# Nanobody variants against a Bifidobacterium DUF4176 domain-containing protein

Target sequence: MKQSEQNSIKSEDTILPLGSVVKTRRDPGTLLVIIARAPLTVMHGTTGYFDYGAVQFPYGMTDPAKIVFFNRQDVTEMVFMGYINAEELSYERRFDEVTKSTSYPHLHL

Starting nanobody, numbered sequentially along the chain: QLQLVESGGGLVQAGGSMRLSCAASRNIRNLQLGWHRQAPGKQRELVAKIYQENGAAADSVKGRFTISRDNTKNTVYLQMNSLKVEDTAVYYCAAYPRYKPKQYWGQGTQVTVSS

Folding the sequences together gives this model.
Amino acid sequence: MKQSEQNSIKSEDTILPLGSVVKTRRDPGTLLVIIARAPLTVMHGTTGYFDYGAVQFPYGMTDPAKIVFFNRQDVTEMVFMGYINAEELSYERRFDEVTKSTSYPHLHL
Amino acid sequence: QLQLVESGGGLVQAGGSMRLSCAASRNIRNLQLGWHRQAPGKQRELVAKIYQENGAAADSVKGRFTISRDNTKNTVYLQMNSLKVEDTAVYYCAAYPRYKPKQYWGQGTQVTVSS
Repeated sequence: MKQSEQNSIKSEDTILPLGSVVKTRRDPGTLLVIIARAPLTVMHGTTGYFDYGAVQFPYGMTDPAKIVFFNRQDVTEMVFMGYINAEELSYERRFDEVTKSTSYPHLHL
Repeated sequence: QLQLVESGGGLVQAGGSMRLSCAASRNIRNLQLGWHRQAPGKQRELVAKIYQENGAAADSVKGRFTISRDNTKNTVYLQMNSLKVEDTAVYYCAAYPRYKPKQYWGQGTQVTVSS
């Protein structure tokens, strides 16, 4: 059994830290700064959550109505990973368990 | 493809120290890198993660383990101090490419902490 095949496992899609800068499939020319995780919003009359809320780099939140919502699978590139410490790693480990326990649906683009 | 090879594991007495190394087959500058461990009968758990100069250790080993990297050697390290019997596990190096959600793993290195 070849070592390289055993060493290539499909990604653990761990939530990214606040302050991470990413690109998304829908708007690949735009850098987005993650400022919220599991934000609630309304889409097509349904209140639910996305994995991320973000604002455009370098402008930030100039207009709260322009916050961009998306999920981990919508991310095509991580340009910069935000600050991490033990508390952040604990949050990341628990994120899926905690969000699955909510009564709000997981929204998708 | 990226290949990762861990080394530095072995037998160590409780209270001792050990440094694990993970050699990568190519440049690691823009990769998220981490150390995970799996004790017998337990699920694999993240021990420490680093990207660029931004690194942290998990609560279970905070203050005792430190992740670091040397980009000139394409190597990531795990310095383990004040080792406990509970730290006994197979330790795996992992890399997360910037452009894909695909993970790469080493074969693992055994660390055994004796009392």

All structures and outcomes here were predicted by computation, and none was checked by experiment.

## 1. Y51L and P101Q

With Y51L and P101Q, the binder was predicted to bind far less avidly than the starting design, which remained the parent sequence. Binder Tyr51 had rested against target Met78, Phe80 and Met81 and hydrogen-bonded to the Val79 backbone, while Pro101 grazed target Ser11. The mutant could not be placed reliably. Losing the aromatic ring was a plausible cause, but was not isolated.

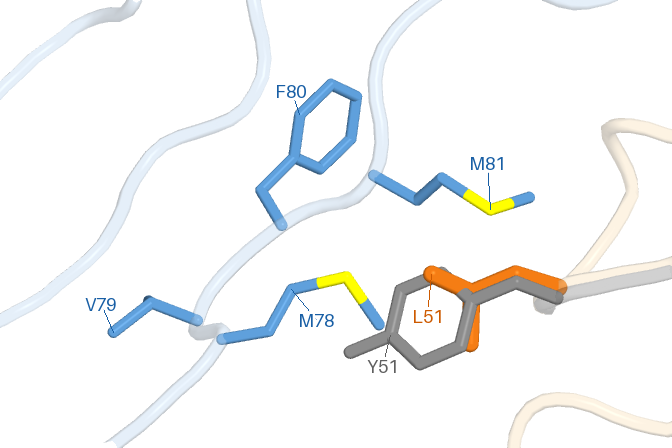
Y51L beside target Met78 to Met81, with the old side chain gray, the new one orange and target residues blue. Dashes in these pictures mark polar contacts in a single prediction; a bond that most other predictions lack is treated as absent in the text.

## 2. N30D and Q103L

Against the parent sequence, N30D with Q103L was predicted to be far better, and both were carried forward. Binder Gln103 had met target Ser11 and the Glu12 backbone; Leu103 instead lay against target Thr14 and made a backbone hydrogen bond to Asp13. Asp30 brushed target Met78, where Asn30 had lacked a steady contact.

The binder also shifted, bringing its Tyr96 onto target Thr14 and Leu16 and its Lys49 onto Met81. Binder Gln32 left target Met78, and Asn54 lost its bond to target Gly82. The added nonpolar packing may explain the gain.

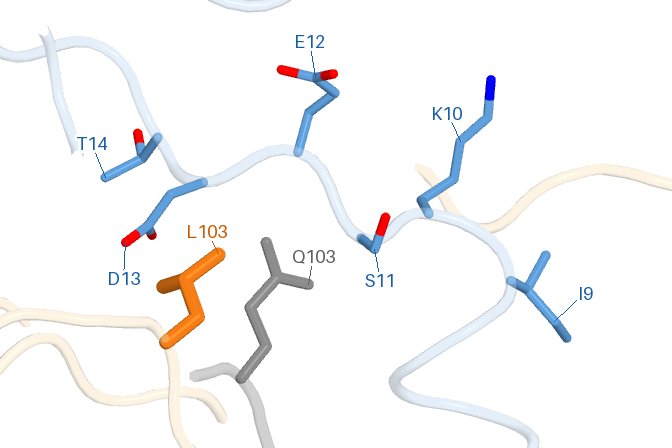
Q103L beside target Ile9 to Thr14.

## 3. N54M and G55A

Tighter binding was computed for N54M with G55A, and both joined the parent sequence. Binder Asn54 had touched target Tyr83 and hydrogen-bonded to the Ile84 backbone. Met54 gave up that bond but stretched along target Met81 to Ile84, a broader contact that may have compensated. Binder Ala55 just reached target Ile84, and Tyr51 gained a hydrogen bond to the target's Met81 backbone.

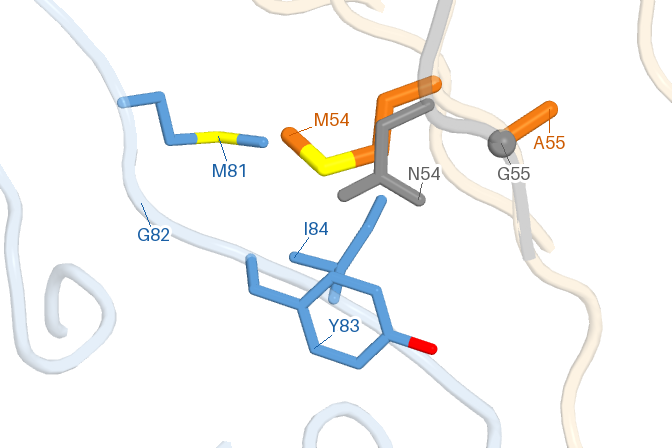
N54M and G55A beside target Met81 to Ile84.

## 4. A56N and R98F

A56N and R98F yielded a binder expected to grip far less firmly than the parent sequence, and were dropped. Binder Arg98 had lain against target Glu77 and Val79, forming a salt bridge with Glu77 and pairing backbones with Met78. Ala56 had nestled against target Ile84, Asn85 and Leu89. No dependable complex emerged, perhaps through the lost charge or crowding at position 56.

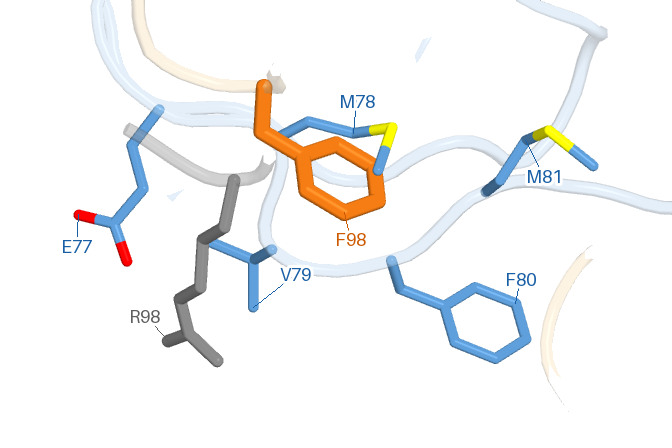
R98F, overlaid on the parent's pose, beside target Glu77 to Met81.

## 5. R98T and L103H

The computed verdict on R98T with L103H was greatly reduced binding, so the parent sequence stood. The mutant's placement was uncertain. Short, neutral threonine could not reproduce the Arg98 salt bridge to target Glu77, and the more polar histidine may have suited target Asp13 and Thr14 less well than Leu103 had.

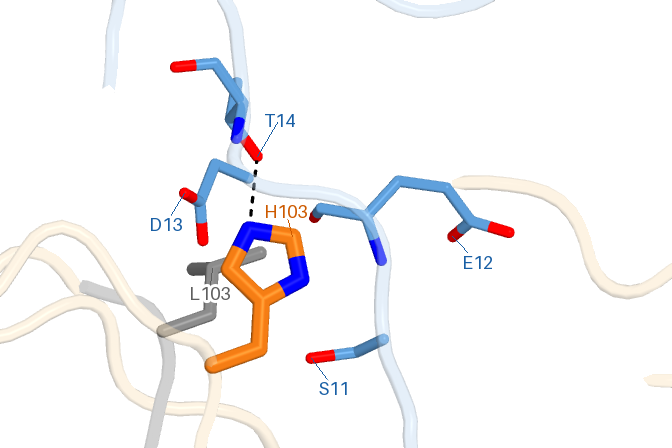
L103H beside target Ser11 to Thr14.

## 6. K100H and L103N

The mutant carrying K100H and L103N was predicted to bind far less tightly than the parent sequence and was set aside. It had no reliable binding geometry. Binder Lys100 had only skimmed target Thr76, whereas Leu103 had sat against target Asp13 and Thr14, making the leucine's loss the likelier, though unproven, cause.

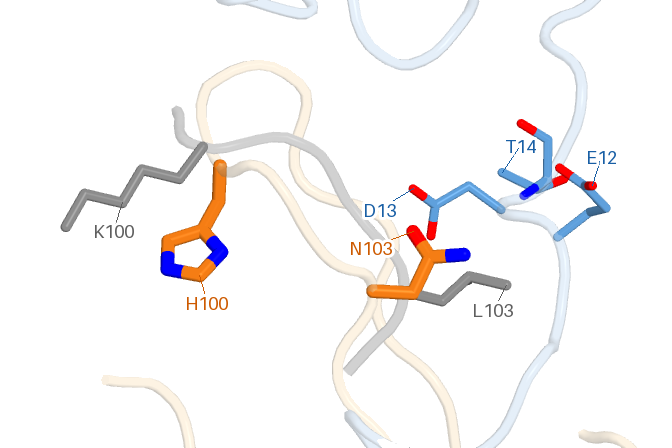
L103N and K100H, overlaid on the parent's pose, with target Glu12 to Thr14.

## 7. P101E and K102G

With P101E and K102G, modelled binding was far weaker, and neither was kept. Binder Pro101 had fitted against target Val75, Thr76 and Glu77, while Lys102 had only a glancing contact with target Asp13. No convincing pose remained. Removing proline and adding glycine probably loosened CDR3, and the new glutamate may have repelled target Glu77.

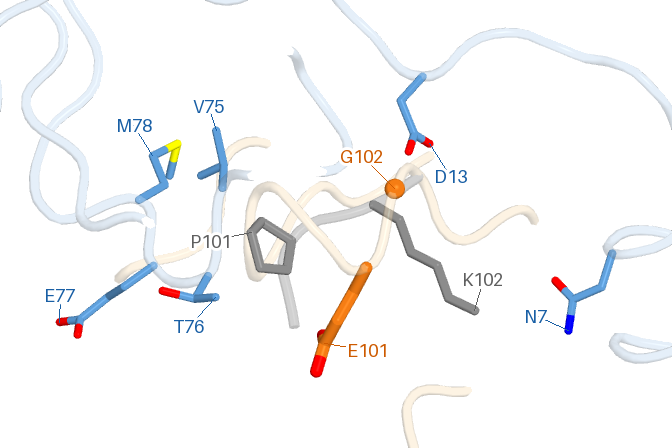
P101E and K102G, overlaid on the parent's pose, with target Asn7, Asp13 and Val75 to Met78.

## 8. Y51N and M54E

Relative to the parent sequence, Y51N with M54E was predicted to be worse and was not retained. Binder Asn51 kept target Met81, reached Ile84 and hydrogen-bonded to the Gly82 backbone, but lacked tyrosine's contacts with Met78 and Phe80. Glu54 held only target Tyr83 and Ile84, and binder Lys49 left target Met81. Poorer coverage of this hydrophobic patch likely contributed.

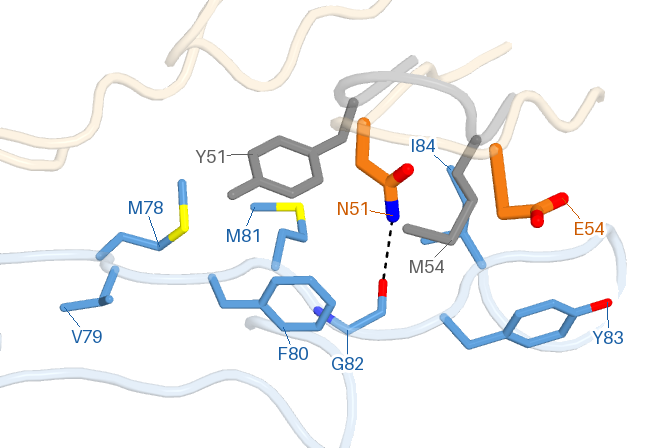
Y51N and M54E beside target Met78 to Ile84.

## 9. A57P and Y99P

Much weaker binding was computed for A57P with Y99P, and both were discarded. Binder Tyr99 had leaned on target Glu77, and Ala57 had lightly touched target Ala86 and Leu89. The mutant could not be positioned with confidence. Proline restricts the backbone and may have distorted either loop, including the neighboring bond between binder Arg98 and target Met78.

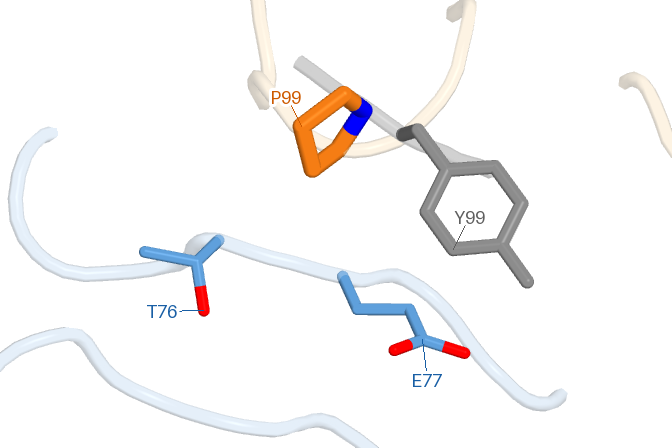
Y99P, overlaid on the parent's pose, beside target Thr76 and Glu77.

## 10. Q32V and M54Q

Q32V and M54Q yielded a binder expected to grip more firmly, which became the parent sequence. Binder Val32 touched target Met81 as glutamine had, but offered it a nonpolar partner. Gln54 stayed against target Tyr83 and Ile84 and hydrogen-bonded to the Gly82 and Ile84 backbones, which methionine had not done. Either mutation could have outweighed the loss of binder Tyr51's hydrogen bond to target Met81.

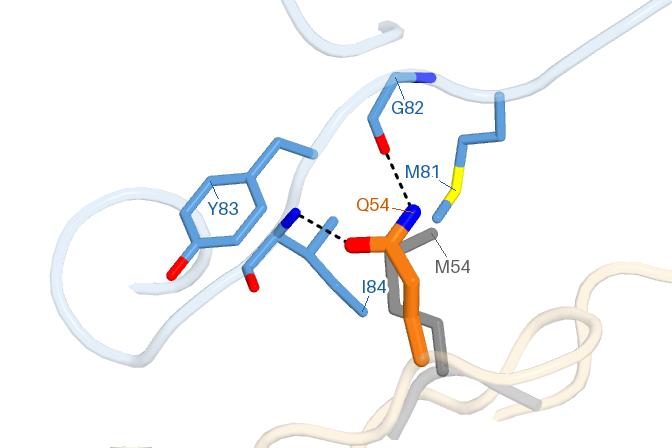
M54Q beside target Met81 to Ile84.

## 11. Y51L and P101E

The prediction for Y51L with P101E was sharply reduced binding, leaving the parent sequence in place. No trustworthy pose was found. Binder Tyr51 had covered target Met78, Phe80 and Met81, and Pro101 had covered target Val75 to Glu77. Both mutations had already fared badly in other pairs, but neither was tested alone.

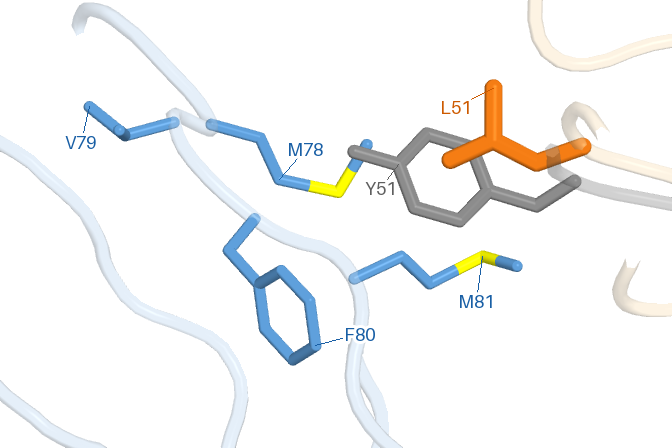
Y51L beside target Met78 to Met81.

## 12. R98F and Y99W

Taken together, R98F and Y99W were predicted to make binding far less tight, and were rejected. Binder Phe98 still touched target Glu77, but lost the salt bridge, the Val79 contact and the backbone bond to Met78. Trp99 only grazed target Thr76 and Glu77. As the binder shifted, its Gln54 gained a bond to the target's Met81 backbone, but Lys49 left target Met81 and Ile84, and Glu45 lost a salt bridge to target Arg93. Aromatic bulk apparently could not replace arginine's polar anchoring.

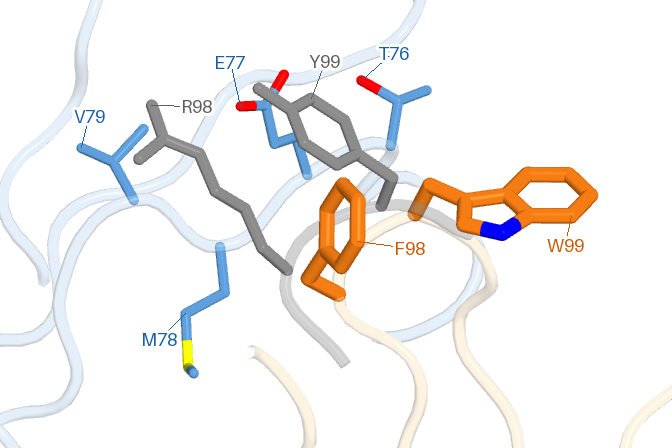
R98F and Y99W beside target Thr76 to Val79.

## 13. K49T and P97K

With K49T and P97K, the binder was expected to bind far less avidly, so the parent sequence stayed. Binder Lys49 had spanned target Met81, Ile84 and Leu89 and paired with Glu92, a combination requiring length and charge that threonine lacks. Pro97 had scarcely contacted target Met78 but may have shaped CDR3. The mutant's binding mode was unresolved.

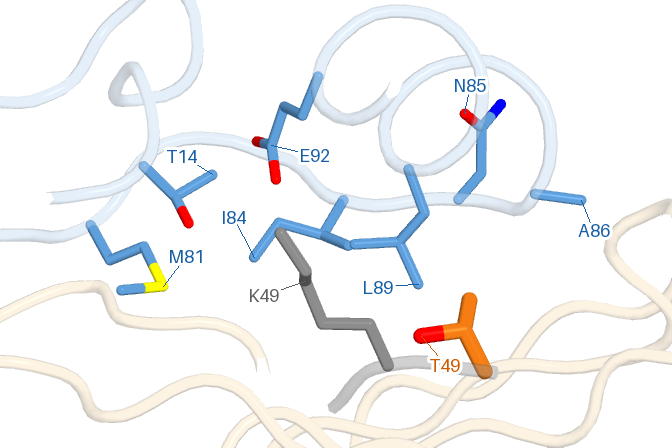
K49T with target residues including Met81, Ile84, Leu89 and Glu92.

## 14. V32N and Y51F

Compared with the parent sequence, V32N with Y51F was predicted to be far worse and was dropped. Binder Asn32 still met target Met81, and Phe51 retained target Met78, Phe80 and Met81, so the contacts did not explain the result. Burying a polar amide or removing the tyrosine hydroxyl might have been costly.

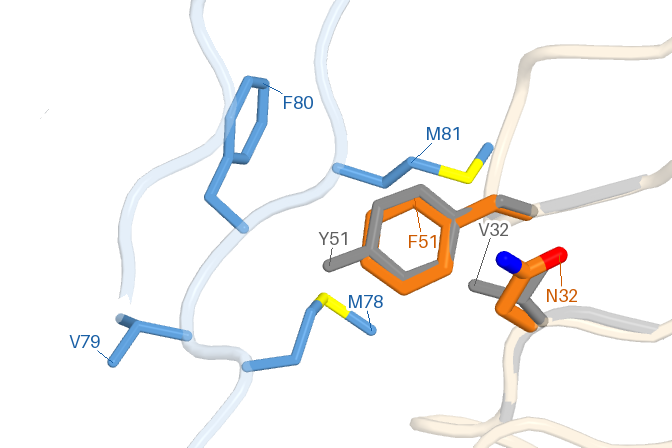
Y51F and V32N beside target Met78 to Met81.

## 15. V32D and Y96N

Far weaker binding was computed for V32D with Y96N, and neither was carried forward. Binder Val32 had adjoined target Met81, and Tyr96 had bridged target Thr14, Leu16 and Met78. No credible complex formed in the model, plausibly because a carboxylate and a small amide suited these largely nonpolar surfaces poorly.

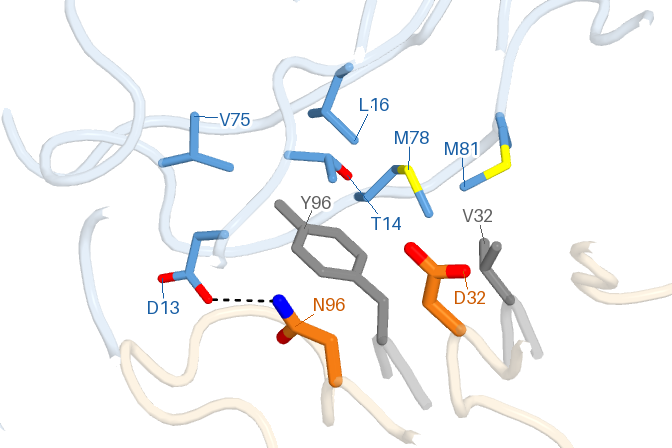
Y96N and V32D with target residues including Thr14, Leu16, Met78 and Met81.

## 16. Q54D and P101V

Q54D and P101V gave a much looser predicted grip, and the parent sequence was retained. The mutant had no well-defined placement. Shorter, charged aspartate cannot donate hydrogen bonds as glutamine can, which may have mattered at the target's Gly82 and Ile84 backbones. Valine also removed the rigid proline ring facing target Val75 to Glu77.

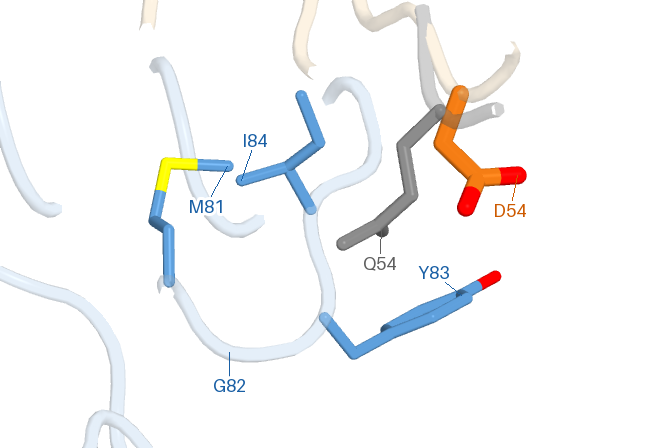
Q54D, overlaid on the parent's pose, beside target Met81 to Ile84.

## 17. Q52F and Y96F

The modelled verdict on Q52F with Y96F was essentially unchanged binding, so the parent sequence was kept. Binder position 52 made no lasting contact with either side chain. Phe96 preserved tyrosine's contacts with target Thr14, Leu16 and Met78, suggesting that the ring mattered more than its hydroxyl.

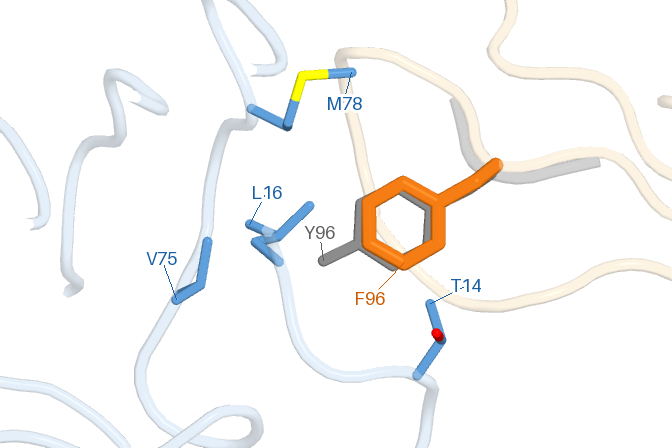
Y96F beside target Thr14, Leu16, Val75 and Met78.

## What the target wants from a binder

Mutant 10 was the best design, predicted to bind far better than the start, from which it differed by N30D, Q32V, N54Q, G55A and Q103L.

Final sequence: QLQLVESGGGLVQAGGSMRLSCAASRNIRDLVLGWHRQAPGKQRELVAKIYQEQAAAADSVKGRFTISRDNTKNTVYLQMNSLKVEDTAVYYCAAYPRYKPKLYWGQGTQVTVSS

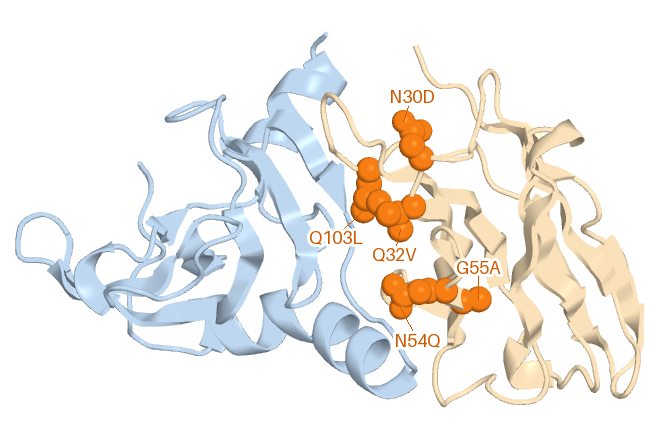
The final complex, with the target pale blue, the binder pale orange and side chains that differ from the start as orange spheres.

Because mutations came in pairs, preferences at single positions remained inferences. The predictions favored covering the target's hydrophobic Met78, Phe80 and Met81 with binder Tyr51, assisted by nonpolar Val32. Near target Thr14 they favored leucine at binder position 103 and an aromatic ring, tyrosine or phenylalanine, at 96. At 54 they favored a long, neutral side chain, with glutamine able to bond to the target backbone.

Around this core, the best design paired binder Arg98, Lys49 and Glu45 with target Glu77, Glu92 and Arg93, respectively. It also kept a small Ala56, and a CDR3 containing Pro101 whose backbone bonded to target Thr76 and Met78.

The predictions disfavored mutants that replaced binder Lys49, Tyr51, Arg98, Pro101 or Leu103, put asparagine or aspartate at 32 or an acid at 54, or introduced prolines into the contacting loops.